Researcher: The target is a C_GCAxxG_C_C family protein from a Bacteroidales bacterium: MNERVINKSKEYFNSGLGCAESVLLAITEAKNIQSELIPGIATGFCGGISRTNNMCGAVTGAIIAINLLYGRNKAGDPKEENFNKVQGFLEEFRKTFGTINCTELTGCDLSTESGREKFEVENINLKCTEFTGEATRIALEIIN

The starting nanobody, numbered sequentially along its chain, is: EVQLVESGGGLVQAGGSLRLSCVASGITLGNGPNAWYRQPPGNERDWVATIISDLTFYADSVKGRFTVSRDNAKNTLYLQMNSLEPEDTATYYCWDSRNKIWGQGTLVTVSS

Modelled complex:
Amino acid sequence: MNERVINKSKEYFNSGLGCAESVLLAITEAKNIQSELIPGIATGFCGGISRTNNMCGAVTGAIIAINLLYGRNKAGDPKEENFNKVQGFLEEFRKTFGTINCTELTGCDLSTESGREKFEVENINLKCTEFTGEATRIALEIIN
Amino acid sequence: EVQLVESGGGLVQAGGSLRLSCVASGITLGNGPNAWYRQPPGNERDWVATIISDLTFYADSVKGRFTVSRDNAKNTLYLQMNSLEPEDTATYYCWDSRNKIWGQGTLVTVSS
Repeated sequence: MNERVINKSKEYFNSGLGCAESVLLAITEAKNIQSELIPGIATGFCGGISRTNNMCGAVTGAIIAINLLYGRNKAGDPKEENFNKVQGFLEEFRKTFGTINCTELTGCDLSTESGREKFEVENINLKCTEFTGEATRIALEIIN
Repeated sequence: EVQLVESGGGLVQAGGSLRLSCVASGITLGNGPNAWYRQPPGNERDWVATIISDLTFYADSVKGRFTVSRDNAKNTLYLQMNSLEPEDTATYYCWDSRNKIWGQGTLVTVSS
């Protein structure tokens, strides 16, 4: 089950979706969550938040997936369970790769033309495929 | 019984090399993520390198000097450390992400 979902997230990424979209779509499909807002609610988080050298899209996609299952619906509802799960996810992802920042993970400054060219020339998508798969795996362990 | 056992640490002069090994028993490393960490004296554990499938990732401070590899036939993770500096002095640990298991560590001391 988890391995199939992990592979599906990598498949979506290799088909042209961004990291955040791919993680979110794979997990929500596995959980039978359907919405016209998915995966589009994740688009801006791809590329280190729209190529701004911020958090990895695989990480933000996983956070959205956790939010769909453990988020709150009213201002007075507690958020501690959600925060604990997100903190656990971030800790595990950092343990695996040392950082959650897109530029640090990829070695590419996507805000620049030269950084985007480096991403393509050096096939950095192969690394992002693994970030996508690992974010999916860690998120599934936390959700299940 | 599941464990990771590091070896190969020791005293080395600056500019020297060491090769660390981490032998897994009770689990198979496979293609999963495995990492090396180090804990300098009096400090927290710092990430050093990760291998997953055939891809490797390195902290900036060790890039170009250290190489992580894995031999699945021997169920062993390696860290080749070249051009060692006194700042590399630390206890080195291996980590298996899927089973969430640390090794016991091996001490590396780099003298100036």

Modeller: All structures and outcomes here are computed predictions, not laboratory measurements.

Researcher: Does the first trial, I52Y in the binder's CDR2, weaken or strengthen binding?

Modeller: It greatly weakens predicted binding. I52 rests against the target's E130 and E134, whereas the tyrosine variant has no reliable placement. The larger ring probably lacks room, and the starting design remains the parent.

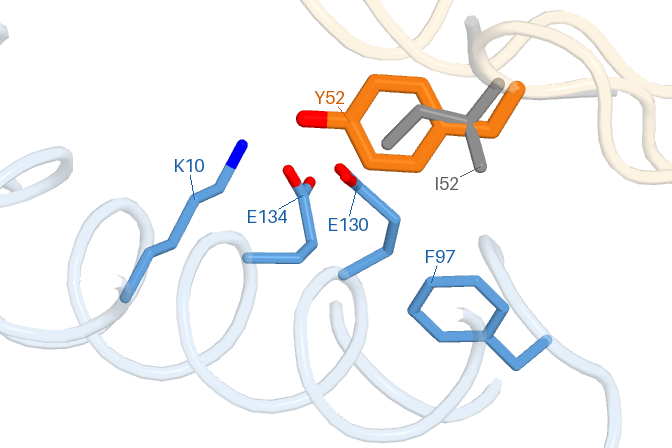
I52Y near target K10, F97, E130 and E134, with the old side chain gray, the new one orange and target residues blue. The close-ups each come from a single predicted structure, whose polar contacts are dashed; some don't hold up in repeat predictions, and the text doesn't count them.

Researcher: Should T56Q, also in CDR2, bind worse than the parent?

Modeller: No, it should bind about the same. Threonine and glutamine both only graze the target's K127, so this side chain seems to contribute little. T56 stays.

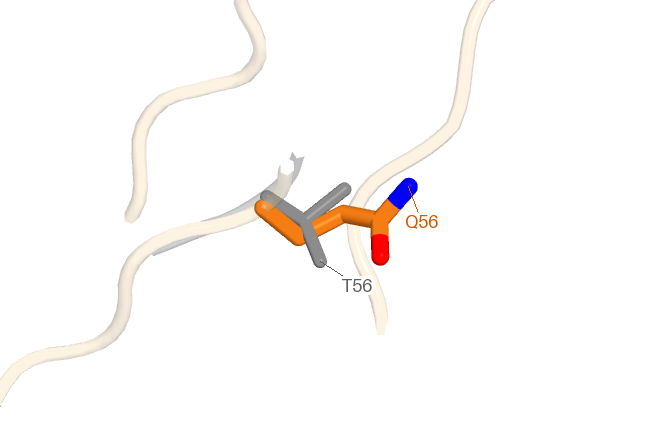
T56Q, with no target residue close enough to be drawn.

Researcher: Suppose I say R98G in CDR3 impairs recognition. True?

Modeller: True, predicted recognition falls sharply. R98 lies against the target's R137 despite their like charges, and glycine makes no lasting contact. The binder's I52 also loses target E134, and its S97 loses a hydrogen bond to target T96. Removing the side chain may both cost packing and loosen the loop, outweighing any relief from repulsion.

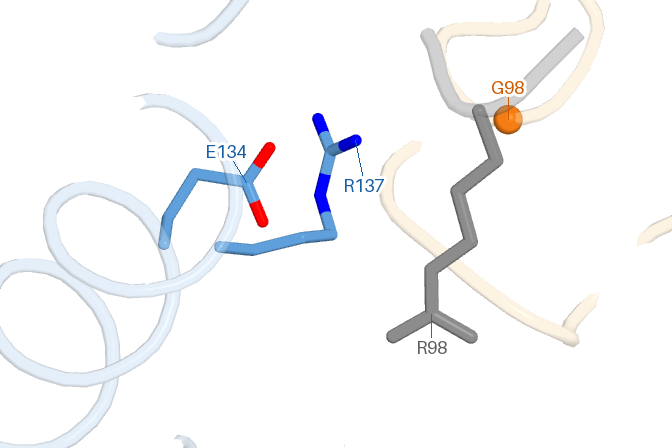
R98G with target E134 and R137.

Researcher: With F57W in CDR2, would the binder hold on more firmly?

Modeller: Yes, more firmly in the prediction. Tryptophan keeps phenylalanine's packing against target F97, K127 and F131 and adds a hydrogen bond to the backbone of L105, which its ring NH makes possible. Nearby, the binder's I52 trades target E134 for F97, and T56 gains a backbone hydrogen bond to target K127. The ring seems to suit both the aromatic patch and its polar edge. This becomes the parent.

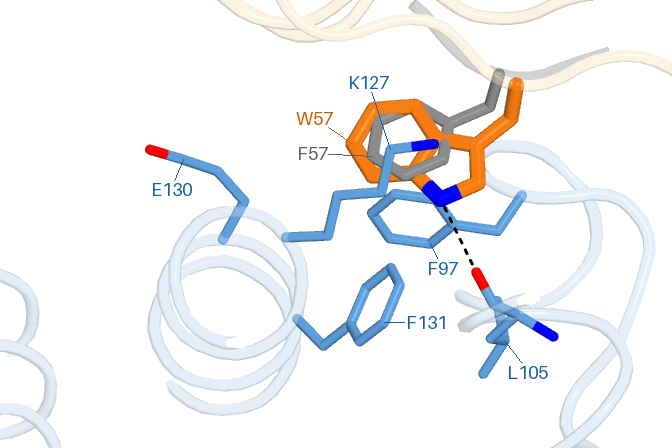
F57W with target F97, L105, K127, E130 and F131.

Researcher: Does L55M, in the same loop, enhance binding?

Modeller: No, it reduces predicted binding. Leucine sits against target L126 and K127, while methionine keeps only L126. The binder's I52 and W57 pick up target E134 and E130 respectively, apparently without compensating. Branched leucine may fit this surface better than a flexible, unbranched chain.

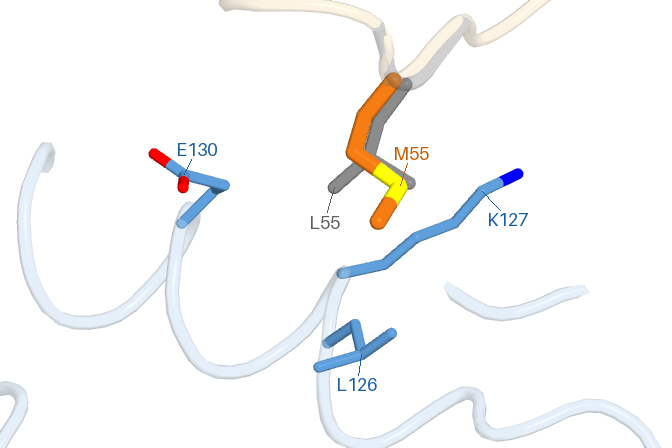
L55M with target L126, K127 and E130.

Researcher: Does W95E in CDR3 weaken or strengthen binding?

Modeller: It is predicted to weaken it severely. The binder's W95 lies against the target's K95. Glutamate might in principle pair with that lysine, but no dependable complex emerges. I infer that a broad ring against the lysine's hydrocarbon stem matters more than an opposite charge.

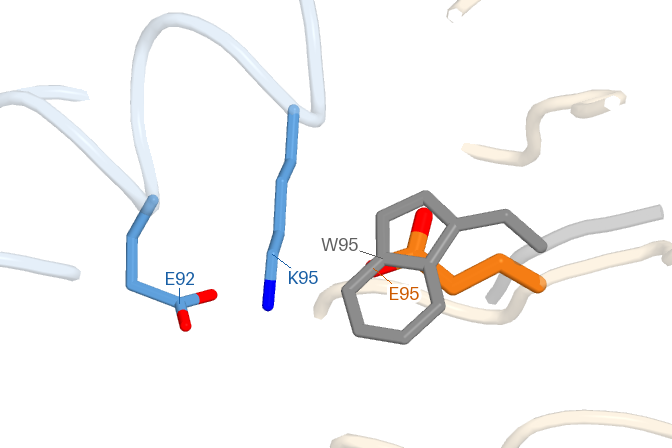
W95E with target E92 and K95.

Researcher: Is S97Q in CDR3 expected to bind worse than the parent?

Modeller: Yes, worse. Serine hydrogen-bonds to target T96 and R137, while glutamine merely brushes E92, T96, E134 and I138. The binder's K100 gains a salt bridge to target E92, but that seems too little to replace the lost bonds. The swap is dropped.

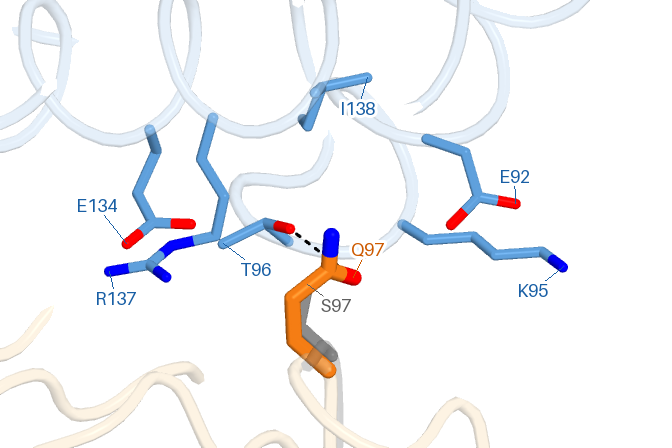
S97Q with target E92, K95, T96, E134, R137 and I138.

Researcher: Is it true that T50Q in CDR2 would impair recognition?

Modeller: True, and heavily, by the prediction. T50 nestles against target T96 and hydrogen-bonds to its backbone. With glutamine, the binder's position becomes uncertain. That bond probably needs a short side chain in close quarters.

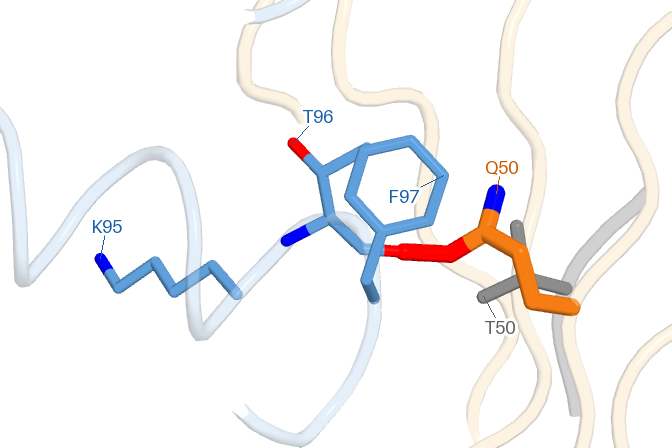
T50Q with target K95, T96 and F97.

Researcher: Would K100H in CDR3 give a firmer hold?

Modeller: No, the modelled hold is about as firm as before. Lysine touches target E92 and forms a salt bridge with E141. Histidine keeps the E92 contact and hydrogen-bonds to both glutamates, apparently an even exchange. K100 stays.

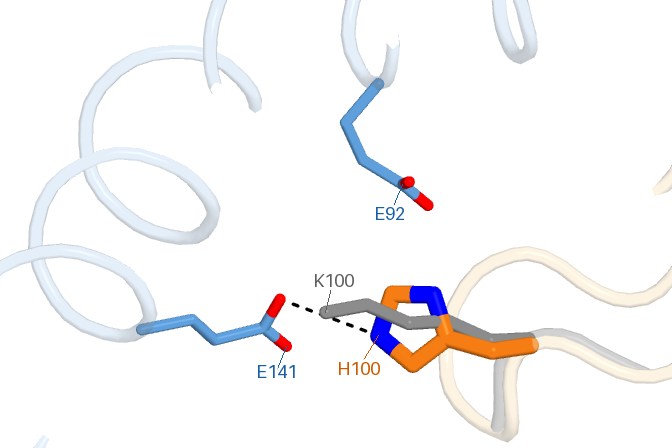
K100H with target E92 and E141.

Researcher: Does S97R enhance binding?

Modeller: Yes, it enhances predicted binding. Arginine gives up serine's hydrogen bonds to target T96 and R137 but forms salt bridges with E92 and E141, and the binder's W95 gains contact with target T96. Length with a positive tip seems to suit this acidic pair, where neutral glutamine finds no firm partner. The parent now carries F57W+S97R.

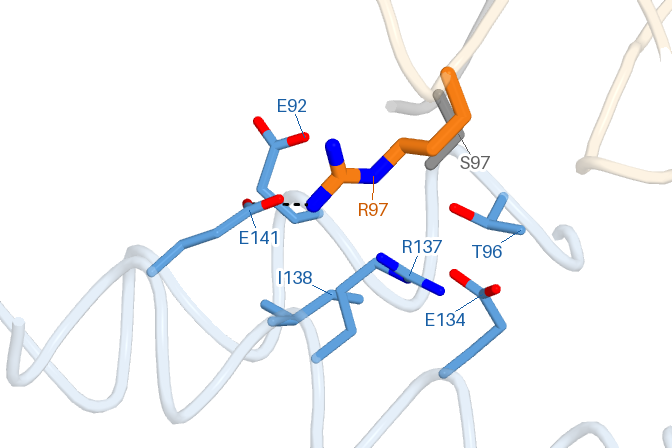
S97R with target E92, T96, E134, R137, I138 and E141.

Researcher: From that parent, does R97N weaken or strengthen binding?

Modeller: It weakens it greatly in the prediction. Asparagine recovers serine's hydrogen bonds to target T96 and R137 but forfeits both salt bridges. The binder's W95 also loses target T96, and R98 loses its R137 packing and the salt bridge it makes to target E134 in the parent. R97 may therefore help position its neighbours too.

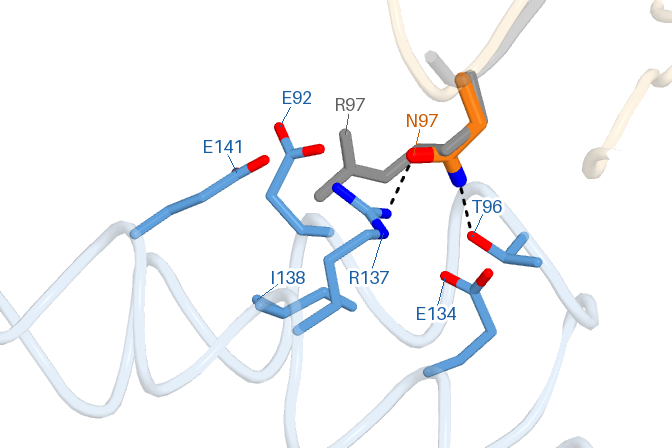
R97N with target E92, T96, E134, R137, I138 and E141.

Researcher: Should K100R bind worse than the parent?

Modeller: No, about the same is expected. Both residues form a salt bridge with target E141, so either positive group appears adequate. The parent is unchanged.

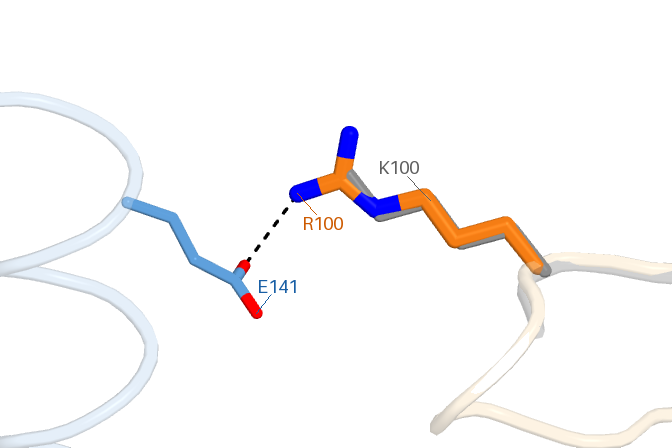
K100R with target E141.

Researcher: Suppose I claim R98Y impairs recognition. True?

Modeller: Not true; predicted recognition stays steady. Arginine pairs with target E134 and leans on the like-charged R137. Tyrosine packs against and hydrogen-bonds to both, giving up the salt bridge but also the repulsion. Taken with glycine, this suggests that a large side chain with a polar tip matters more than charge. R98 stays.

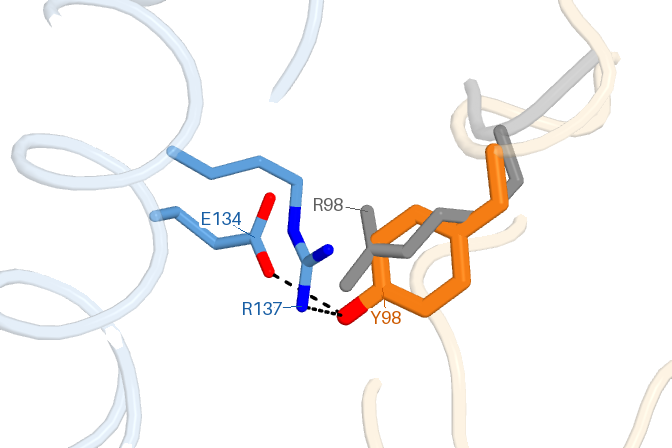
R98Y with target E134 and R137.

Researcher: Would W57Y make the binder hold on more firmly?

Modeller: No, far less firmly, as modelled. W57 covers target F97, K127 and F131 and bonds to the L105 backbone, while tyrosine yields no trustworthy arrangement. Losing that bond is unlikely to be the whole reason, since phenylalanine sits here without it. Tyrosine's hydroxyl may point somewhere it cannot fit, though the contacts do not settle this.

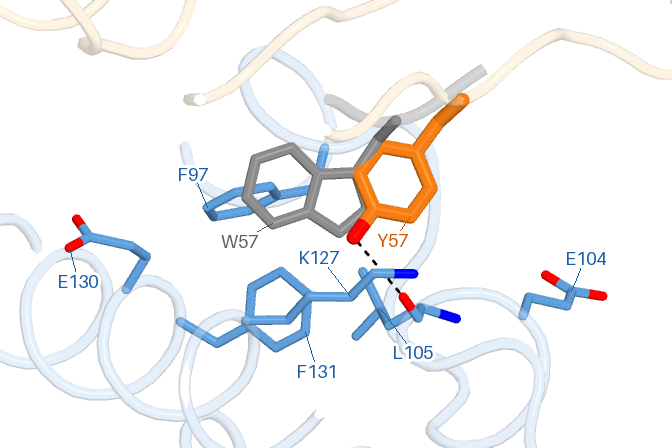
W57Y with target F97, E104, L105, K127, E130 and F131.

Researcher: Does L55D enhance binding?

Modeller: No, it sharply reduces predicted binding. Leucine covers target L126 and K127, and the aspartate variant cannot be placed with certainty. A short, charged group probably suits L126 poorly and may be repelled by nearby target E130.

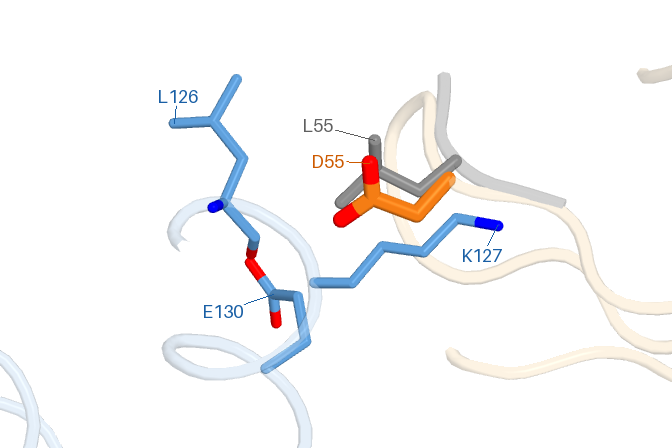
L55D laid onto the parent's pose, with target L126, K127 and E130.

Researcher: Which design comes out best overall?

Modeller: F57W+S97R, predicted to bind far better than the start, with a confidently modelled interface: EVQLVESGGGLVQAGGSLRLSCVASGITLGNGPNAWYRQPPGNERDWVATIISDLTWYADSVKGRFTVSRDNAKNTLYLQMNSLEPEDTATYYCWDRRNKIWGQGTLVTVSS

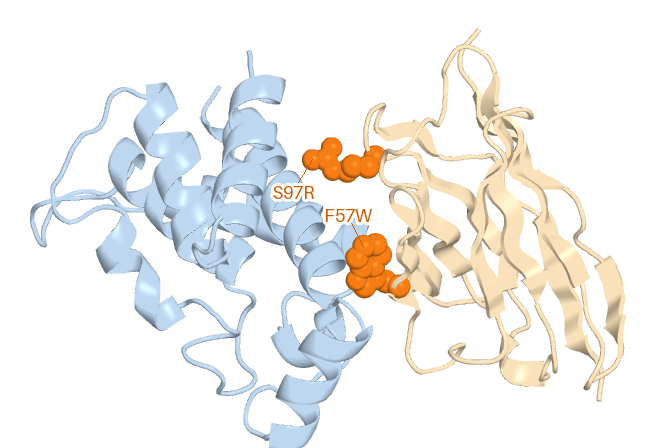
The final complex, with the target pale blue, the binder pale orange and the changed side chains as orange spheres.

Researcher: What does this target want from a binder?

Modeller: The predictions favor close packing from CDR2 and salt bridges from CDR3 against a mostly helical surface. In CDR2, they favor tryptophan at 57 against target F97 and F131, leucine at 55 against L126 and K127, isoleucine at 52, and threonine at 50 to bond with the T96 backbone.

In CDR3, they favor tryptophan at 95 over the target's K95, arginine at 97 reaching target E92 and E141, and arginine or tyrosine at 98 beside target E134 and R137. Binder position 100 accepts lysine, arginine or histidine, and 56 tolerates glutamine. The binder's P33, Y37 and W47 also touch the target, but no trial tests them.

The predictions argue against tyrosine at binder positions 52 and 57, glutamine at 50, methionine at 55, acids at 55 and 95, neutral amides at 97 and glycine at 98.